Q: An arginine stands out near a run of aspartates on the helices of this target, a bacterial HEAT repeat-containing protein. The binder is a nanobody, and both chains are numbered sequentially.

Target: MNEREDNEIPGIYHELDAITRDEAEALFASGGREVGFVLLRLALHCDDWEYVERRCLDFARHPDAWVRRNAATAIGHLARIHGRLHVDRVMPALMTLWADPQVNGWADDALDDLEVFLNVKRGGWAH

Starting nanobody: DVQLVESGGGLVQPGGSLRLSCAASESILILRKMAWYRQGPGEQRELVAVIYPGGETYYADSVKGRFTISRDNAKNMVYLLMSNLRPEDTAVYYCNRRLSGPWGQGTQVTVSS

The predicted pose of the binder on its target:
């Protein structure tokens, strides 16, 4: 019996539409778990990768693991879409997230994206 | 940990189509990215396509417009629909979650007249 067909349930990821910088900053100020999705929307749509990187690094230390997971994923998107990052700033943050069991898998995915899209390997970043 | 099993490969003529399947042992697809890689004879493994939890996709330039990655979260399946196949698409195809592995056996696709 086929209970579900290809109508994928639209999730919170389905709503990752473009967002202006002003709108993003207002949502960041109000806080909460949703800031992680704002980071994803910015990574996918904002041309200013340096701004988005900075906000990802800010929220990589957020107390909510779900926000930290989405910050890691957003960093991976920046690597893929823009082909550049301040690796000396990003890599230490990702390695810290990788050591955290709550975030390890998402950081692992982002580190793989850096390897694939920036040709940067985690092996030299033990500090 | 999570087991990934590829299937759907075979022998096909140029211009033909195949759909590859990747079955996961757990519901990891909702939360994590998934990718297809391939390795041709004597070549390094290369990225073919990625699908992210939000539905965003990426394709290597060599397959863009011809291949489609998709997933079915209810069935824990990831698919690669390959159309307009060319001899240079001949390779073992792997679905994968992590570059470090483990890698499965893959599924062989051979495009030949």
């Amino acid at each position: 019996m086929n209970e579900r067909e290809d109508n994928e349930i639209p999730g919170i990821y389905h709503e990752l539409d473009a967002i202006t910088r002003d709108e993003a900053e207002a949502l960041f100020a109000s806080g909460g778990r949703e800031v992680g999705f704002v980071l994803l929307r910015l990574a996918l749509h904002c041309d200013d990768w340096e701004y988005v990187e900075r906000r990802c690094l800010d929220f990589a230390r957020h107390p909510d693991a779900w926000v930290r997971r989405n910050a890691a994923t957003a960093i991976g998107h920046l690597a893929r879409i823009h082909g550049r990052l301040h690796v000396d700033r990003v890599m230490p943050a990702l390695m810290t997230l990788w050591a955290d069991p709550q975030v390890n898998g998402w950081a692992d995915d982002a580190l793989d994206d850096l390897e694939v899209f920036l040709n940067v390997k985690r092996g030299g970043w033990a500090h | 940990d999570v087991q990934l099993v590829e299937s759907g490969g075979g022998l096909v003529q140029p211009g033909g189509s195949l759909r590859l399947s990747c079955a996961a042992s757990e519901s990891i697809l909702i939360l994590r990215k998934m990718a297809w890689y391939r390795q041709g004879p004597g070549e390094q493994r290369e990225l073919v396509a990625v699908i992210y939890p939000g539905g965003e996709t990426y394709y290597a330039d060599s397959v863009k417009g011809r291949f489609t990655i998709s997933r079915d979260n209810a069935k824990n399946m990831v698919y690669l629909l390959m159309s307009n196949l060319r001899p240079e698409d001949t390779a073992v195809y792997y679905c994968n979650r992590r570059l470090s592995g483990p890698w499965g056996q893959g599924t062989q696709v051979t495009v030949s007249s």

How do they meet?

A: All structures and outcomes here are computed, and none is measured. That arginine is the target's R80, touched by the binder's Y52 and Y58 in CDR2. The binder's R32 and K33 in CDR1 and R98 in CDR3 form salt bridges with the target's D109, D113 and D108, respectively. Each trial changes the reference, meaning the best binder so far.

Q: What does the first trial, K33D+E56Y, do?

A: Predicted affinity falls sharply, and no reliable pose emerges. K33 pairs with the target's D113 and lies against D109, so an aspartate there probably meets repulsion. Replacing E56, which rests on the target's L44, may also contribute.

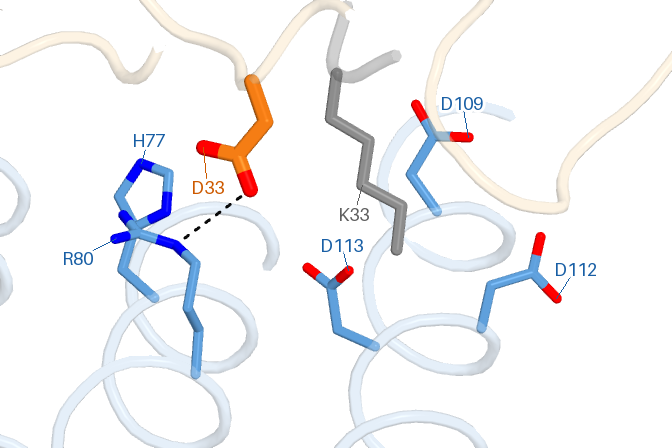
K33D near the target's D109, D112 and D113, with the old side chain gray, the new one orange and target residues blue. Only one of the repeated predictions is pictured each time, with dashes for its possible hydrogen bonds; some don't hold up in repeat predictions, and the text doesn't count them.

Q: And Y58I+R98S?

A: It is predicted to bind far worse, with no dependable placement. Serine cannot keep R98's salt bridge to the target's D108, and isoleucine replaces a ring lying against the target's R80 and F117. Either could matter.

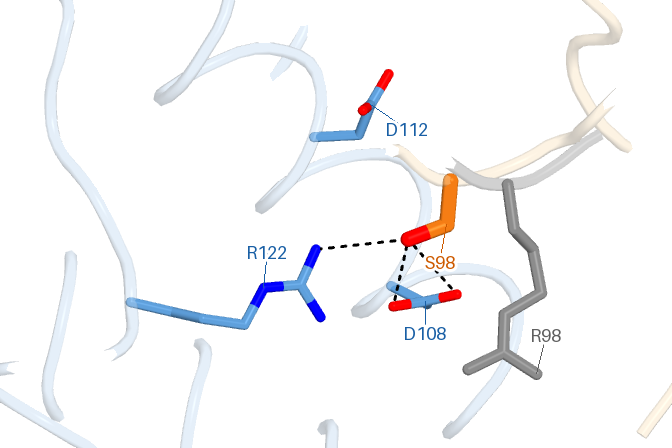
R98S beside the target's D108, D112 and R122.

Q: What about T57N+Y58W in CDR2?

A: Predicted binding is greatly reduced, and the pose is uncertain. T57 only grazes the target's R80. Tryptophan may be too bulky beside R80 and F117, though the changes cannot be separated.

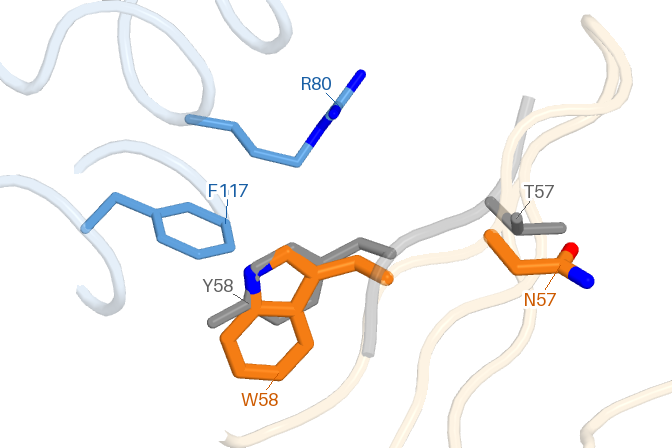
Y58W and T57N with the target's R80 and F117.

Q: How does Y58D+L99A fare?

A: Predicted affinity rises, and this becomes the reference. D58 gives up the target's F117 but forms a salt bridge with R80. A99 keeps the backbone hydrogen bond to the target's D112, while losing leucine's packing on D112, E115 and V116.

The pose shifts, adding bridges from the binder's R32 to D108 and K33 to D112. The binder's R32 and P53 leave the target's W106 and Y13, and its R98 nears the like-charged R122. Better charge pairing plausibly explains the gain, but neither change is tested alone.

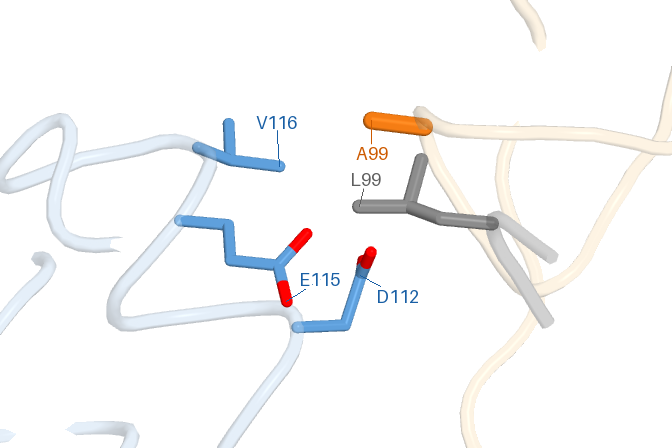
L99A next to the target's D112, E115 and V116.

Q: From that reference, what does R32P+E56G do?

A: The predicted effect is strongly negative. In a different pose, P32 touches the target's T73 and D109, without arginine's bridges to D108 and D109 or its hydrogen bond to the G105 backbone. G56 loses the target's L44. Proline may also distort CDR1.

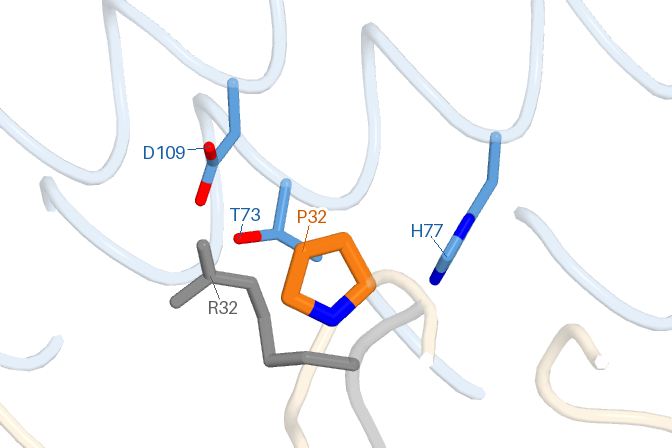
R32P near the target's T73, H77 and D109, with the old binder laid onto the new pose.

Q: And Y52T+P53L?

A: Predicted affinity drops steeply, leaving no trustworthy pose. Y52 lies against the target's H77, R80 and D113 and hydrogen bonds to the last two, a reach threonine probably lacks. P53 has no stable contact but may shape the loop.

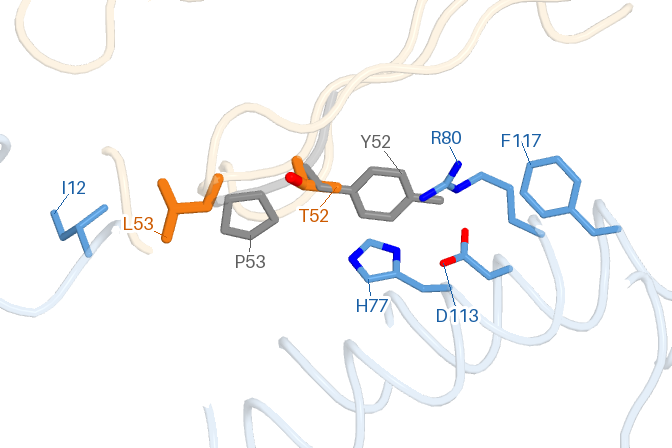
Y52T and P53L overlaid on the reference pose, near the target's H77, R80 and D113.

Q: What comes of R32I+K33R?

A: It is predicted to bind much worse and cannot be placed reliably. Isoleucine removes the charge facing the target's D108 and D109. Arginine stays positive, but may fit differently from lysine among the target's D109, D112 and D113.

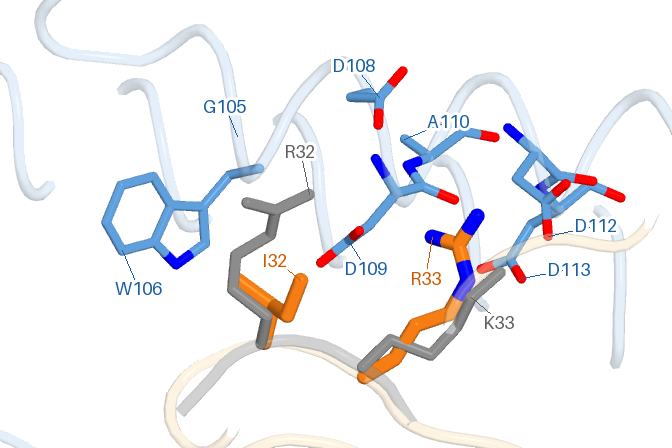
K33R and R32I overlaid on the reference pose, by the target's D108, D109, D112 and D113.

Q: What about I30V+K33R?

A: Predicted binding is again heavily reduced. V30 picks up the target's E8, and R33 keeps the bridges to D112 and D113. However, R33 loses lysine's hydrogen bond to the D109 backbone, and the binder's R32 stops packing on D109. These small losses hardly explain so large a fall, though they hint that shape matters alongside charge.

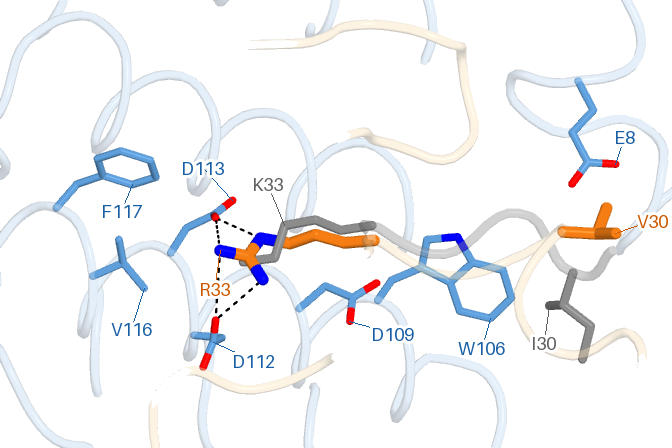
K33R and I30V with the target's E8, D109, D112 and D113.

Q: How does P53M+G55L turn out?

A: Predicted binding is essentially unchanged, so the reference stays. M53 reaches the target's P10, while L55 finds no lasting partner. As the pose shifts, the binder's R98 packs on D108 and bridges to D109, and its R32 loses the D108 bridge. These exchanges seem to cancel.

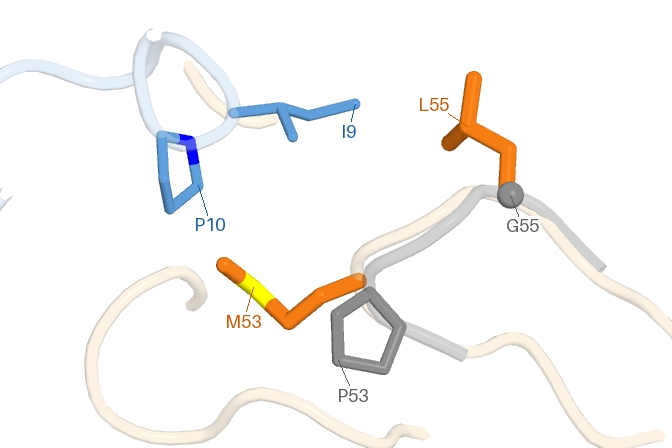
P53M and G55L with the target's I9 and P10.

Q: And R32K+D58R?

A: The predicted effect is severely negative, with no clear pose. D58R replaces a salt bridge with a positive charge facing the target's R80, probably causing repulsion. The shorter lysine may also miss R32's hydrogen bond to the target's G105.

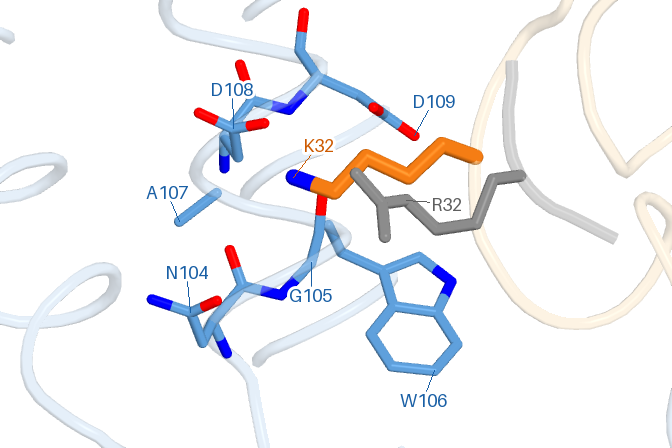
R32K overlaid on the reference pose, beside the target's G105, D108 and D109.

Q: What does E56S+A99R give?

A: Predicted affinity falls a long way, and the placement is unreliable. Serine shortens the side chain resting on the target's L44. Arginine might seem suited to the target's acidic D112 and E115, but position 99 hydrogen bonds through its backbone, and the contacts leave the result unexplained.

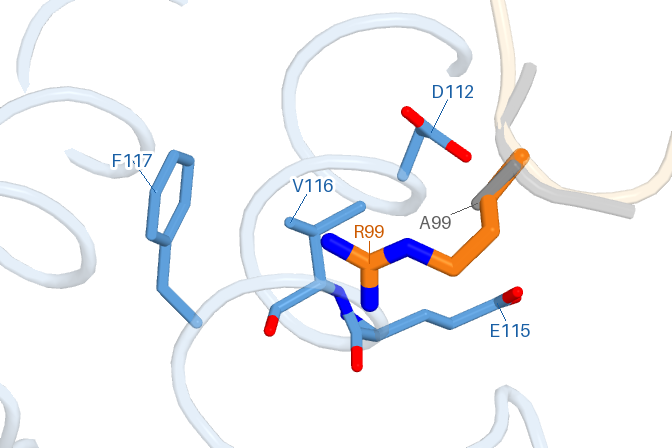
A99R overlaid on the reference pose, near the target's D112, E115 and V116.

Q: What happens with K33N+D58Q?

A: This variant is predicted to bind far worse and has no convincing pose. Both amides can hydrogen bond, but neither is charged. Losing K33's bridges to the target's D112 and D113, along with D58's to R80, is the likely cause.

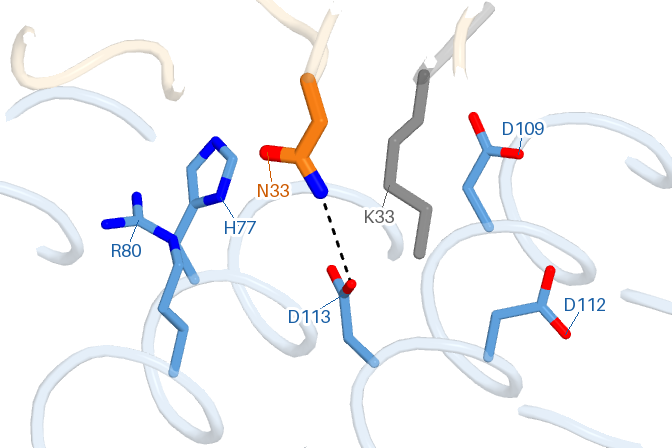
K33N among the target's D109, D112 and D113.

Q: And G54V+G55I?

A: The predicted effect is about neutral, and neither change is kept. Neither glycine has a steady target contact. V54 now touches the target's L16, while I55 engages nothing consistently, so this part of CDR2 appears to have spare room.

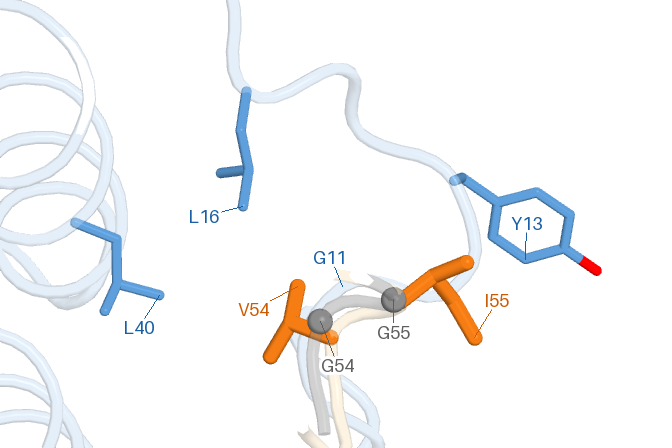
G54V and G55I with the target's Y13, L16 and L40.

Q: What about Y52N+G54V?

A: Predicted binding is drastically reduced, with the pose in doubt. Since V54 is tolerated in the previous trial, suspicion falls on Y52N. Asparagine is polar, but probably too small to cover the target's H77, R80 and D113.

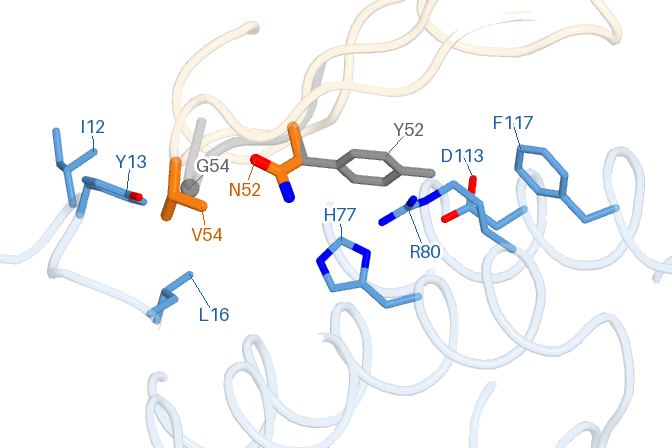
Y52N and G54V overlaid on the reference pose, near the target's L16, H77, R80 and D113.

Q: How does K33I+G55V do?

A: Predicted affinity plunges, and no firm pose appears. Position 55 has accepted leucine and isoleucine, so K33I is the likelier cause. It offers a hydrophobic side chain to the target's D112 and D113, where lysine supplies a countercharge.

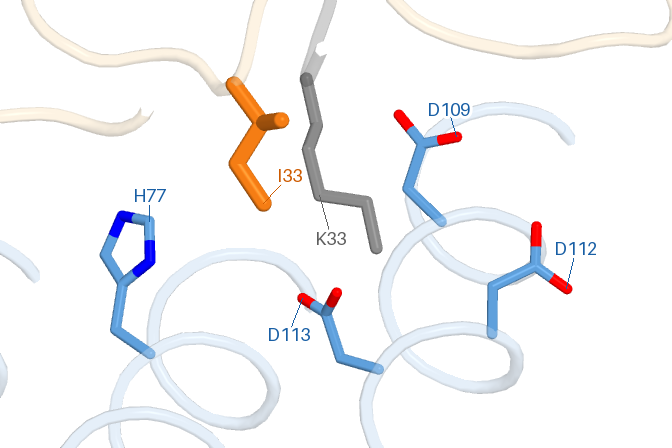
K33I beside the target's D109, D112 and D113.

Q: And K33R+Y52E?

A: It is predicted to bind much worse, without a credible pose. Glutamate could pair with the target's R80, but it removes the ring and brings negative charge near D113. K33R also appears in earlier setbacks, so the blame cannot be divided.

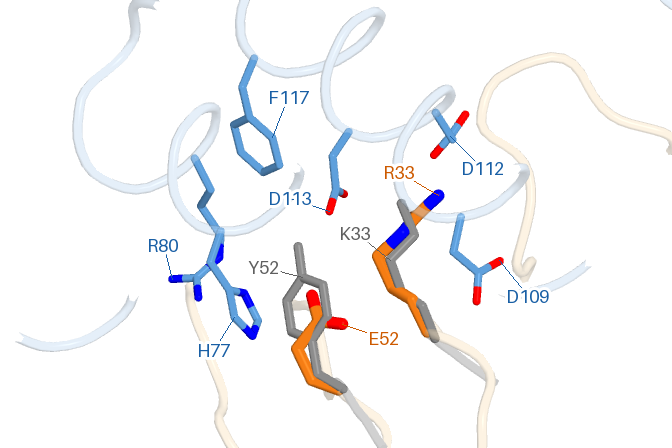
Y52E and K33R overlaid on the reference pose, by the target's R80, D112 and D113.

Q: What does I30S+G54Y do?

A: Predicted binding is improved, making this the new reference. Y54 nestles against the target's L16, F37, L40 and N70, and hydrogen bonds to N70. A long ring with a polar tip seems to suit this mostly hydrophobic patch, where valine reaches only L16. S30, like I30, has no steady contact, though an indirect contribution is possible.

The pose shifts too. The binder's L31 gains packing on the target's W66 and a backbone hydrogen bond to W106, and its R32 returns to W106. The R32 bridge to D108 and the Y52 hydrogen bond to R80 are lost.

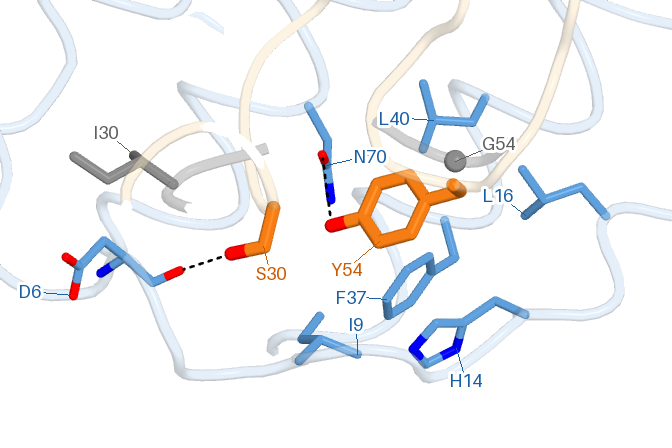
G54Y and I30S with the target's L16, F37, L40 and N70.

Q: Which design is best overall?

A: The one carrying I30S+G54Y+Y58D+L99A. It is predicted to bind far better than the start, with a confidently modelled interface.

Final nanobody: DVQLVESGGGLVQPGGSLRLSCAASESILSLRKMAWYRQGPGEQRELVAVIYPYGETDYADSVKGRFTISRDNAKNMVYLLMSNLRPEDTAVYYCNRRASGPWGQGTQVTVSS

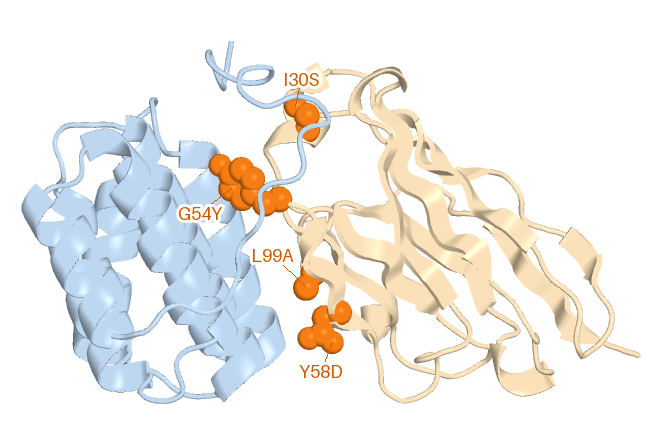
The whole final complex, with the target pale blue, the binder pale orange and side chains that differ from the start as orange spheres.

Q: What does this target want from a binder?

A: The predictions favor positive side chains along its aspartates: the binder's R32 at D109, K33 at D112 and D113, and R98 at D108. They favor an aspartate at binder position 58, facing the target's R80, and tyrosines at 52, against H77, R80 and D113, and at 54, against L16, F37, L40 and N70.

Around these, the binder's L31 meets the target's W66 and W106, its E56 meets L44, and its framework L47 meets F117. Alanine suffices for the backbone bond at 99, while 53 and 55 tolerate some larger hydrophobic residues.

The predictions argue against replacing R32, K33 or Y52, even with a similar charge, and against a positive residue facing the target's R80. Because the changes come in pairs, these individual preferences remain inferences.